Researcher: The target is a phage tail protein from Bacillaceae.

Target sequence: MSKLRETILNIKDIKIEKVFVPEWNVEVEVRGLSGAARNRILSKAIDNKGNINFDAMYPDLIVASLFDPELNEPIFKPEVRDAINAKSGKALERISRVAMKLSGLDDGQIDEKVKN

Starting binder: SRLSRKEIERALKRQMRELIERLREAKKSGGEGSEEEIRKLKQEASFLIFLYYLYFGPIDVDFSNLMDMSTDEVIEVLEKIRRRPEQ

Predicted structure:
């Protein structure tokens, strides 16, 4: 029995941040993307001609990253993508920025401005 | 029908070049609506850099605060990534 297998499968390695959304008057939990969510976003982001679908990025990122902290489950199902796009641009921008930060984190890549 | 890793990198860098030109043009225009256009373009830059990160791993550029950067700073970040050697 591999102790490393059990350690890896049991560890919660996804980063989380609670965010207050003034436009909605709620607090939500924003999570970094799981491997499955990353794959799902990448499969939709770039078409076979190399064009990028920016309009899909907000809803896909929001659906994948926004969790109810009390229920420990996603707030939105994929079916509401169009409704998400109708929400405040500032709210979507704020949440997306946190989701990207948590997904892109800490491995020396970002928190320090590049020392020229 | 799927793009290769190299084709994805080239597509992302092409989009970065195009976004740089649109940012420069929006900055020069300066008219009503240019602030909102610049904000939209900065958000697109954030997504584009995020996609690059997802495909190619850590980069030595802080992209989490692009919306707070000046237009010139965003352009500089995009150029730094675009100039990285291809895999």
């Amino acid at each position: 029995m591999s102790k490393l297998r059990e350690t890896i499968l049991n560890i919660k390695d996804i980063k989380i941040e609670k965010v207050f959304v003034p436009e909605w008057n709620v607090e939500v939990e924003v999570r970094g993307l799981s491997g499955a969510a990353r794959n799902r976003i990448l499969s939709k982001a770039i078409d076979n001609k190399g064009n990028i679908n920016f309009d899909a990025m907000y809803p896909d990122l929001i659906v994948a990253s926004l969790f109810d902290p009390e229920l420990n489950e996603p707030i939105f199902k994929p079916e509401v993508r169009d409704a998400i796009n109708a929400k405040s641009g500032k709210a979507l921008e704020r949440i997306s920025r946190v989701a990207m930060k948590l997904s892109g984190l800490d491995d020396g890549q970002i928190d320090e401005k590049v020392k020229n | 029908s799927r793009l290769s890793r190299k084709e994805i990198e080239r597509a992302l860098k092409r989009q970065m070049r195009e976004l740089i030109e649109r940012l420069r043009e929006a900055k020069k225009s300066g008219g009503e609506g240019s602030e909102e256009e610049i904000r939209k373009l900065k958000q697109e830059a954030s997504f584009l850099i995020f996609l690059y990160y997802l495909y190619f791993g850590p980069i030595d550029v802080d992209f989490s605060n692009l919306m707070d950067m000046s237009t010139d700073e965003v352009i500089e970040v995009l150029e730094k990534i675009r100039r990285r050697p291809e895999q």

Modeller: All structures and changes in binding here are predictions, not measurements.

Researcher: The first step makes the binder replacements Q15N, Q43M and S46A. Q15 touches target I52, Q43 hydrogen-bonds to target Y58, and S46 grazes target M100. What happens?

Modeller: Predicted affinity increases greatly, and this becomes the incumbent, the design later steps build on. M43 lies against target M57, Y58, S96, R97 and M100, while N15 adds a hydrogen bond to the target's G50 backbone. Methionine probably suits this largely nonpolar patch, though no replacement can be credited alone.

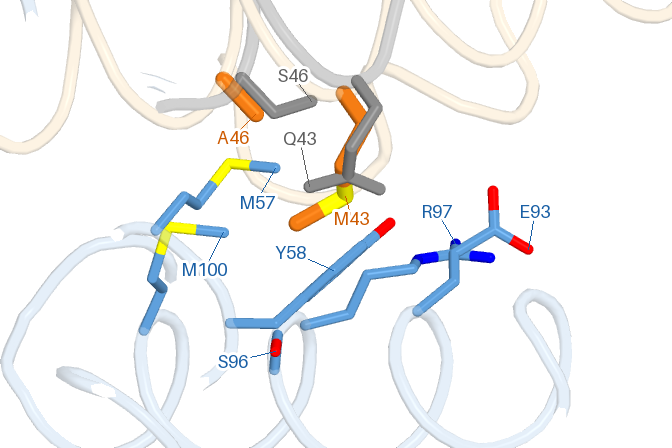
Q43M and S46A, with old side chains gray and new ones orange, near target M57, Y58, R97 and M100 in blue. Each close-up shows one of several predicted models, with close polar atoms joined by dashes; some don't hold up in repeat predictions, and the text doesn't count them.

Researcher: What about I8L, A11H and R39K? I8 grazes target I46, A11 touches target G50, and R39 forms a salt bridge with target E93.

Modeller: Predicted affinity decreases sharply. L8 meets target I46 and H11 stays against target G50, but K39 loses the salt bridge. That loss, or histidine's bulk beside the target loop, may be responsible.

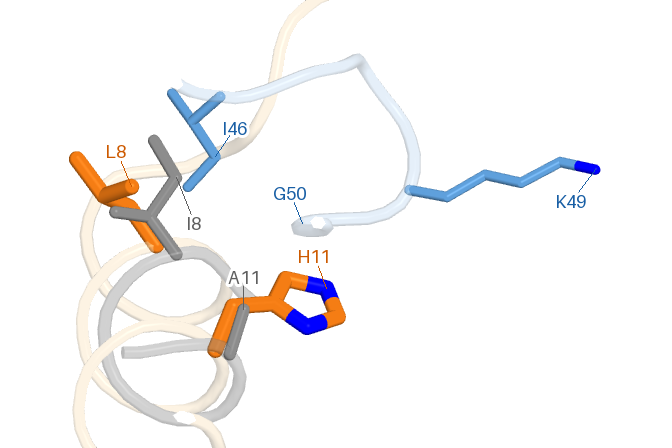
A11H and I8L near target I46, K49 and G50.

Researcher: And M43E with Y53T? M43 fills that nonpolar patch, and Y53 rests on target G104.

Modeller: Predicted affinity decreases. E43 hydrogen-bonds to target Y58 but gives up the rest of the patch, and T53 touches target L105. Like the original glutamine, glutamate seems too polar here.

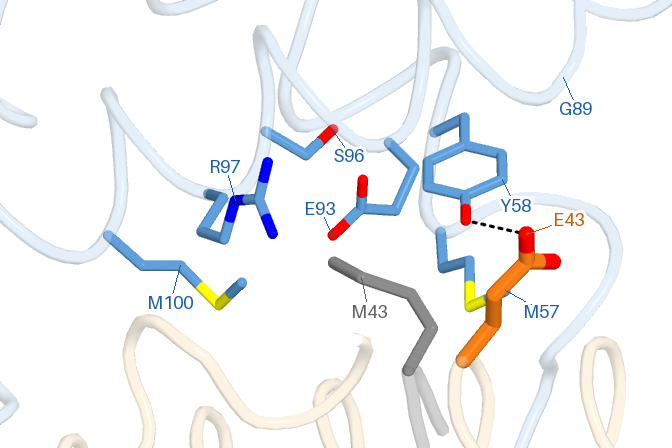
M43E near target M57, Y58, R97 and M100.

Researcher: Next come N15L, E44K and F63L. N15 bonds to the target's G50 backbone, E44 touches target F54, and F63 has no stable contact.

Modeller: There is a large decrease in predicted affinity. K44 still touches target F54 and L63 reaches target L105, but L15's side chain cannot hydrogen-bond, which plausibly loosens the hold on the target loop.

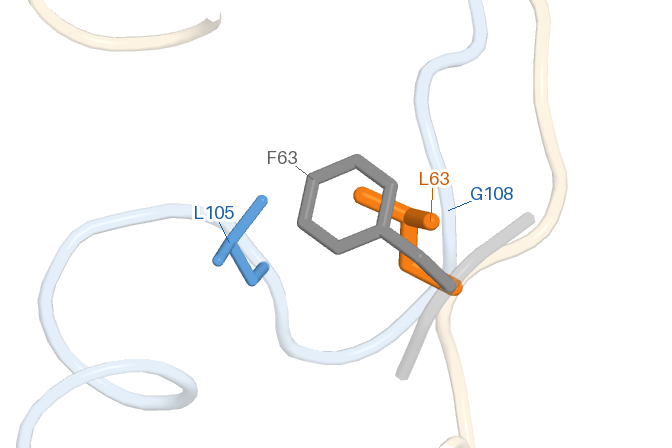
F63L near target L105 and G108.

Researcher: How do L3V, L54W and P58K fare? L3 touches target N48, L54 lies against target R38 and L42, and P58 has no lasting partner.

Modeller: Predicted affinity decreases steeply. V3 loses its contact, and although W54 adds target L33, binder Y55 loses its hydrogen bond to the target's L42 backbone. Tryptophan may crowd its neighbour.

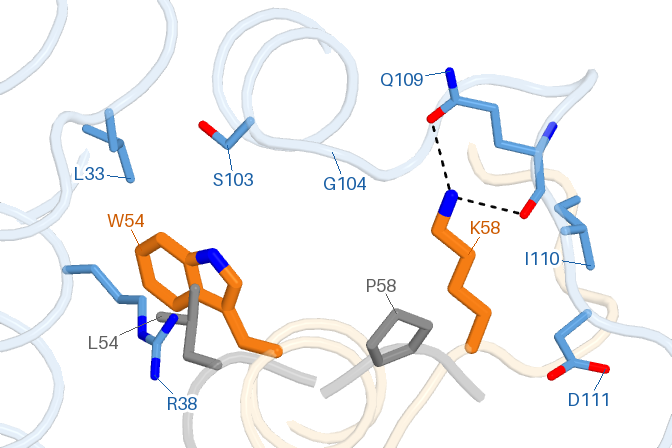
L54W and P58K near target L33, R38 and D111.

Researcher: And I8V, L12F and R84E? L12 touches target I46, I8 grazes it, and R84 makes no steady contact.

Modeller: They decrease predicted affinity. F12 turns to target I52, which binder L48 stops touching. The larger ring may disturb the packing there.

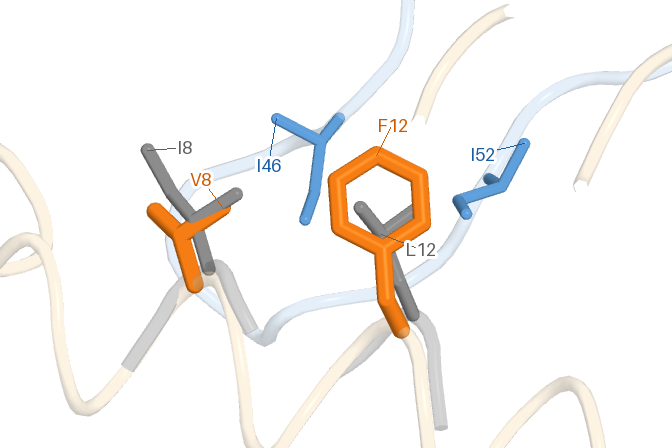
L12F and I8V near target I46 and I52.

Researcher: What of L12K, L48H and F50L? L12 touches target I46, L48 meets target I52 and F54, and F50 sits against target L33, M100 and S103.

Modeller: Predicted affinity decreases greatly, and the binder docks differently. K12 bonds to the target's D106 backbone, H48 meets target D107, and L50 moves to the patch around target I46 and F54. Two polar side chains and a lost ring probably undermine the original hydrophobic fit.

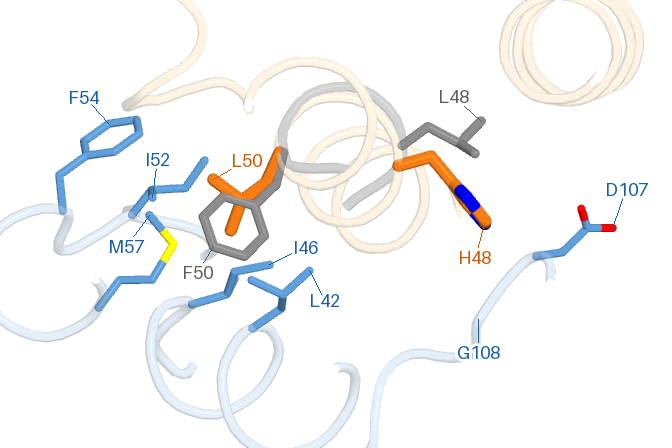
F50L and L48H near target I46, F54 and D107, with the old binder laid onto the new pose.

Researcher: Then L48D, Y53K and Y55Q? L48 meets target I52 and F54, Y53 target G104, and Y55 target L42 and I46.

Modeller: The decrease in predicted affinity is large. The binder shifts, and all three new side chains only skim the target. Aspartate's charge is probably costly beside nonpolar residues.

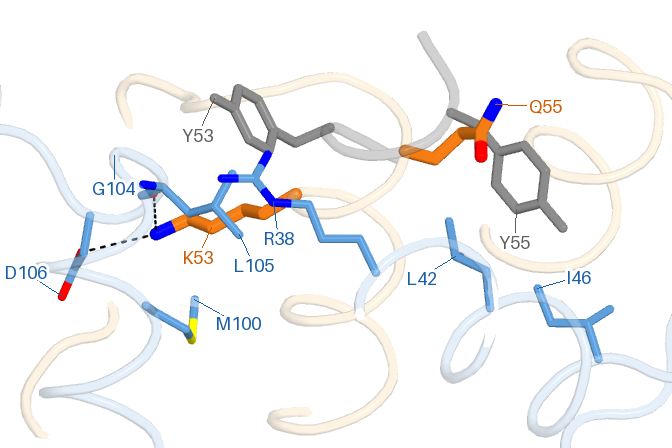
Y53K and Y55Q near target L42, I46, G104 and L105.

Researcher: What about E44Y and M67P? E44 touches target F54, and M67 touches target E93 and R97.

Modeller: Predicted affinity increases, and both join the incumbent. Y44 covers target F54 and M57, while P67 keeps contact with target R97. The ring may pack better, or proline may steady the nearby backbone; this step cannot separate them.

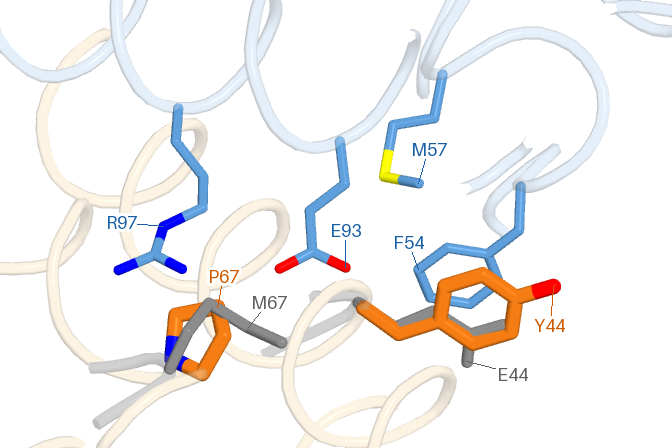
M67P and E44Y near target F54, M57, E93 and R97.

Researcher: And L12I with N65K? L12 touches target I46, and N65 grazes target R97.

Modeller: Predicted affinity decreases sharply. I12 retains its partner and K65 has none, while binder R14 and S64 lose hydrogen bonds to target K49 and R97. Target R97 might repel the lysine, but the contacts hardly explain so large an effect.

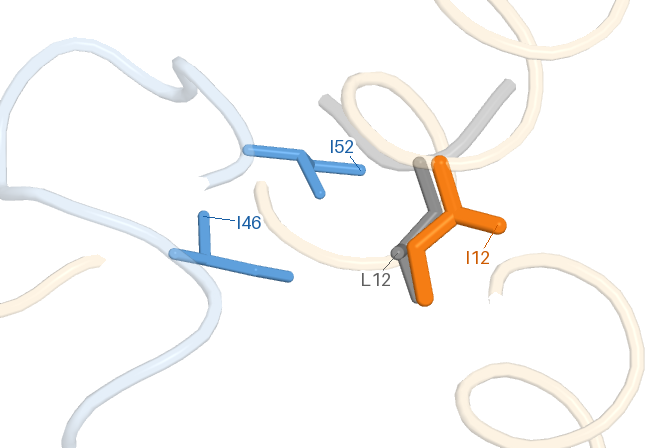
L12I near target I46 and I52.

Researcher: What do L48H and F50L do by themselves? L48 meets target I52 and F54, and F50 sits among target L33, L61, M100 and S103.

Modeller: They greatly decrease predicted affinity, and no reliable bound arrangement emerges. The pair is damaging even without L12K, presumably through lost hydrophobic packing.

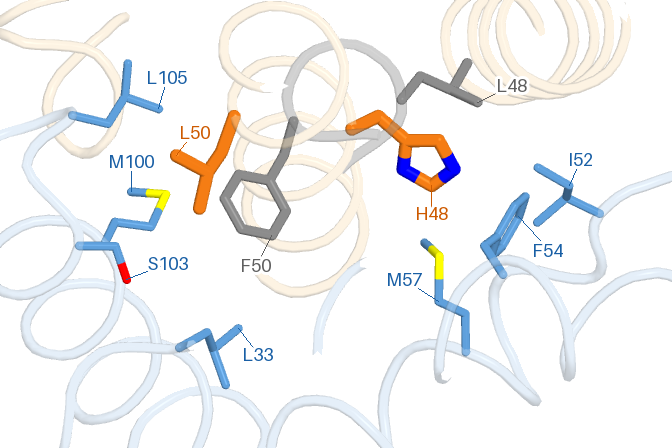
F50L and L48H near target L33, I52, F54 and M100.

Researcher: How about E32P, D60G and E86L, where none of the old residues steadily touches the target?

Modeller: Predicted affinity is essentially unchanged, so the incumbent stays. G60 only brushes target I110, and the others make no contact, which probably explains the indifference.

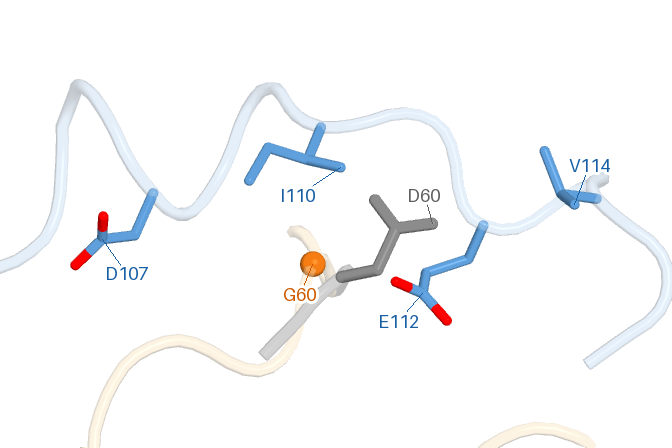
D60G near target D107, I110 and E112.

Researcher: And D60G with N65K and P67V? D60 has no steady partner, N65 grazes target R97, and P67 rests on it.

Modeller: This step decreases predicted affinity. V67 still touches target R97, but K65 does not, and binder Y53 loses a hydrogen bond to target D107. D60G seems tolerated, so suspicion falls on the recurring lysine or the missing proline.

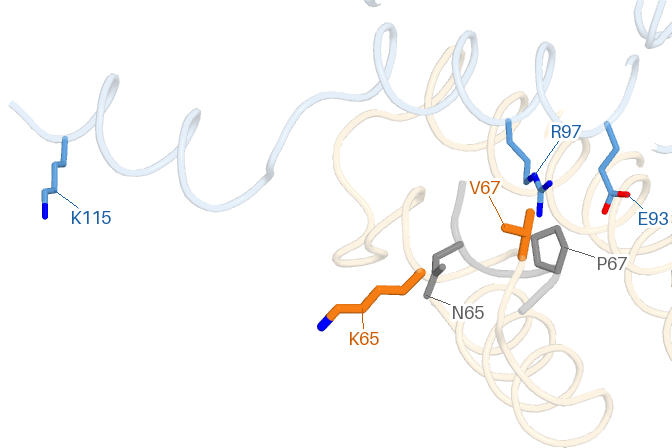
P67V and N65K near target E93, R97 and K115.

Researcher: What follows from I8L and Y55A? I8 grazes target I46, while Y55 touches target L42 and I46 and bonds to the former's backbone.

Modeller: Predicted affinity holds about level, and neither is kept. A55 still touches target L42, and L8 closes on target I46. Either the tyrosine is dispensable or the leucine compensates.

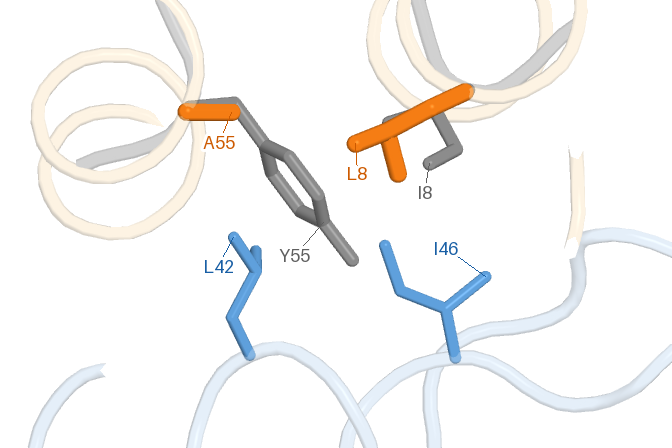
Y55A and I8L near target L42 and I46.

Researcher: And V77S with E86L? Neither old residue has a stable target contact.

Modeller: There is no appreciable change in predicted affinity, and the incumbent stands. The new residues also lack contacts, apparently lying outside the interface.

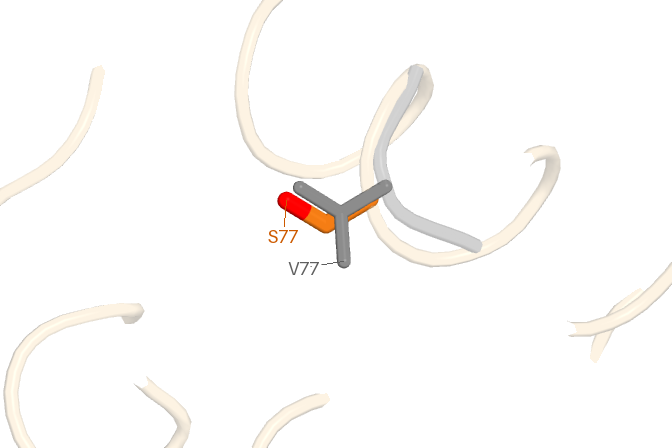
V77S, with no target residue close enough to be drawn.

Researcher: What about L3F, L51Y and D68I? L3 touches target N48, L51 touches target A45, and D68 forms a salt bridge with target R97.

Modeller: Predicted affinity decreases, and the binder shifts. F3 meets target S43 and I46, and Y51 bonds to the target's R38 backbone while touching target L42 and M57. These gains may not repay the displacement and the lost salt bridge.

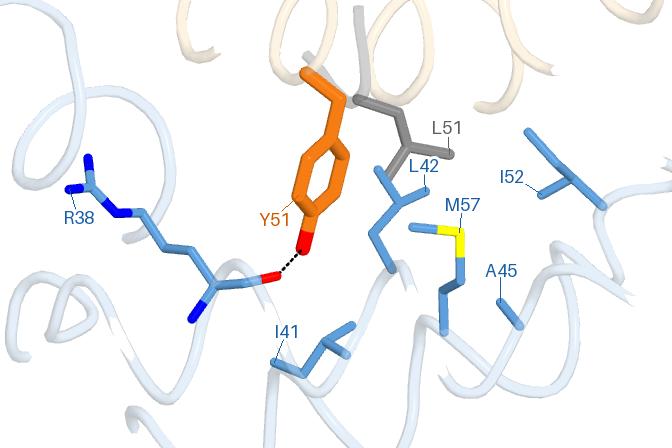
L51Y near target R38, L42, A45 and M57.

Researcher: Then Y44Q and Y53V? Y44 covers target F54 and M57, while Y53 bonds to target D107 and touches target Q109.

Modeller: Predicted affinity barely moves, so the incumbent remains. Q44 keeps target F54, and V53 has no steady partner. Neither ring seems essential.

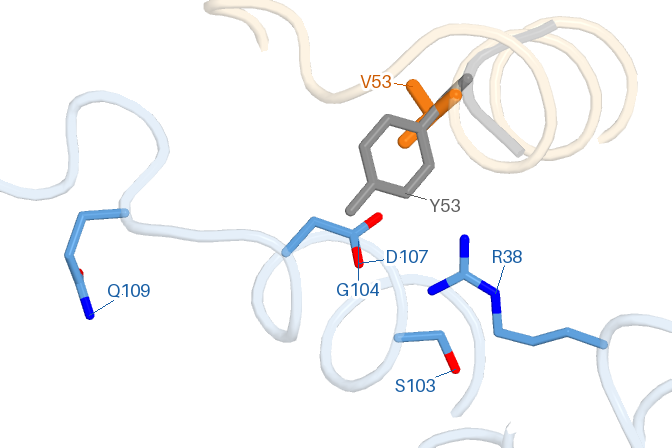
Y53V near target G104, D107 and Q109.

Researcher: How do K6R, L48A and Y53H fare? K6 has no stable contact, L48 meets target I52 and F54, and Y53 engages target D107 and Q109.

Modeller: Predicted affinity increases, and all three enter the incumbent. H53 preserves tyrosine's contacts, R6 makes none, and A48 only skims leucine's partners. Binder R14 and N15 gain hydrogen bonds to target N51 and the target's I52 backbone. Alanine may let that loop settle closer, though its effect is not isolated.

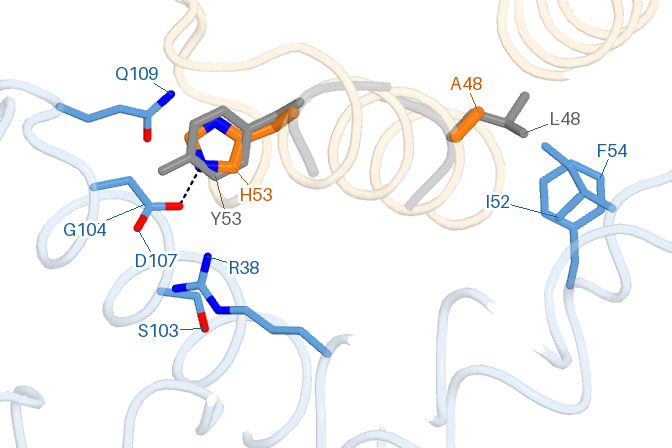
Y53H and L48A near target I52, F54, D107 and Q109.

Researcher: And R39Y, F47D and L54A? R39 pairs with target E93, F47 nestles among target F54, M57, Y58, L61 and M100, and L54 touches target R38 and L42.

Modeller: Predicted affinity decreases greatly, and the binder cannot be placed with confidence. A charge in that hydrophobic pocket is a likely cause, though removing the salt bridge and the leucine may contribute.

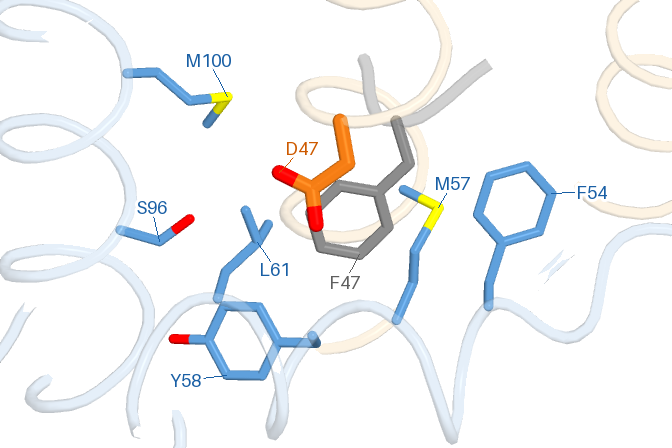
F47D near target F54, M57, Y58, L61 and M100.

Researcher: Which design is best overall?

Modeller: The incumbent carrying K6R, Q15N, Q43M, E44Y, S46A, L48A, Y53H and M67P. Its predicted affinity is far above the starting binder's, and its interface is modelled confidently.

Final binder: SRLSRREIERALKRNMRELIERLREAKKSGGEGSEEEIRKLKMYAAFAIFLYHLYFGPIDVDFSNLPDMSTDEVIEVLEKIRRRPEQ

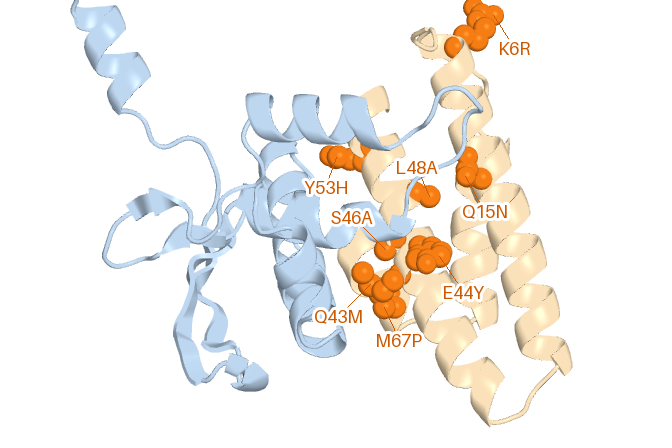
The final complex, with the target pale blue, the binder pale orange and side chains differing from the start as orange spheres.

Researcher: What does this target want from a binder?

Modeller: The predictions favor a hydrophobic face on the binder's second helix. M43 and F47 cover the patch around target Y58, F50 meets target L33 and M100, and L51 and L54 lie along the target helix bearing L42 and A45.

Around that core they favor polar anchors. Binder R14 and N15 hydrogen-bond to the target loop from K49 to I52, and binder R39 and D68 pair with target E93 and R97. Binder position 48 accepts a small nonpolar residue, while 44, 53 and 55 tolerate some variety.

Because replacements come in groups, individual preferences remain inferences. Still, the predictions favor keeping binder L12, N65 and P67, and avoiding charge at 43, 47 or 48, a smaller side chain at 50, and bulky rings at 51 or 54.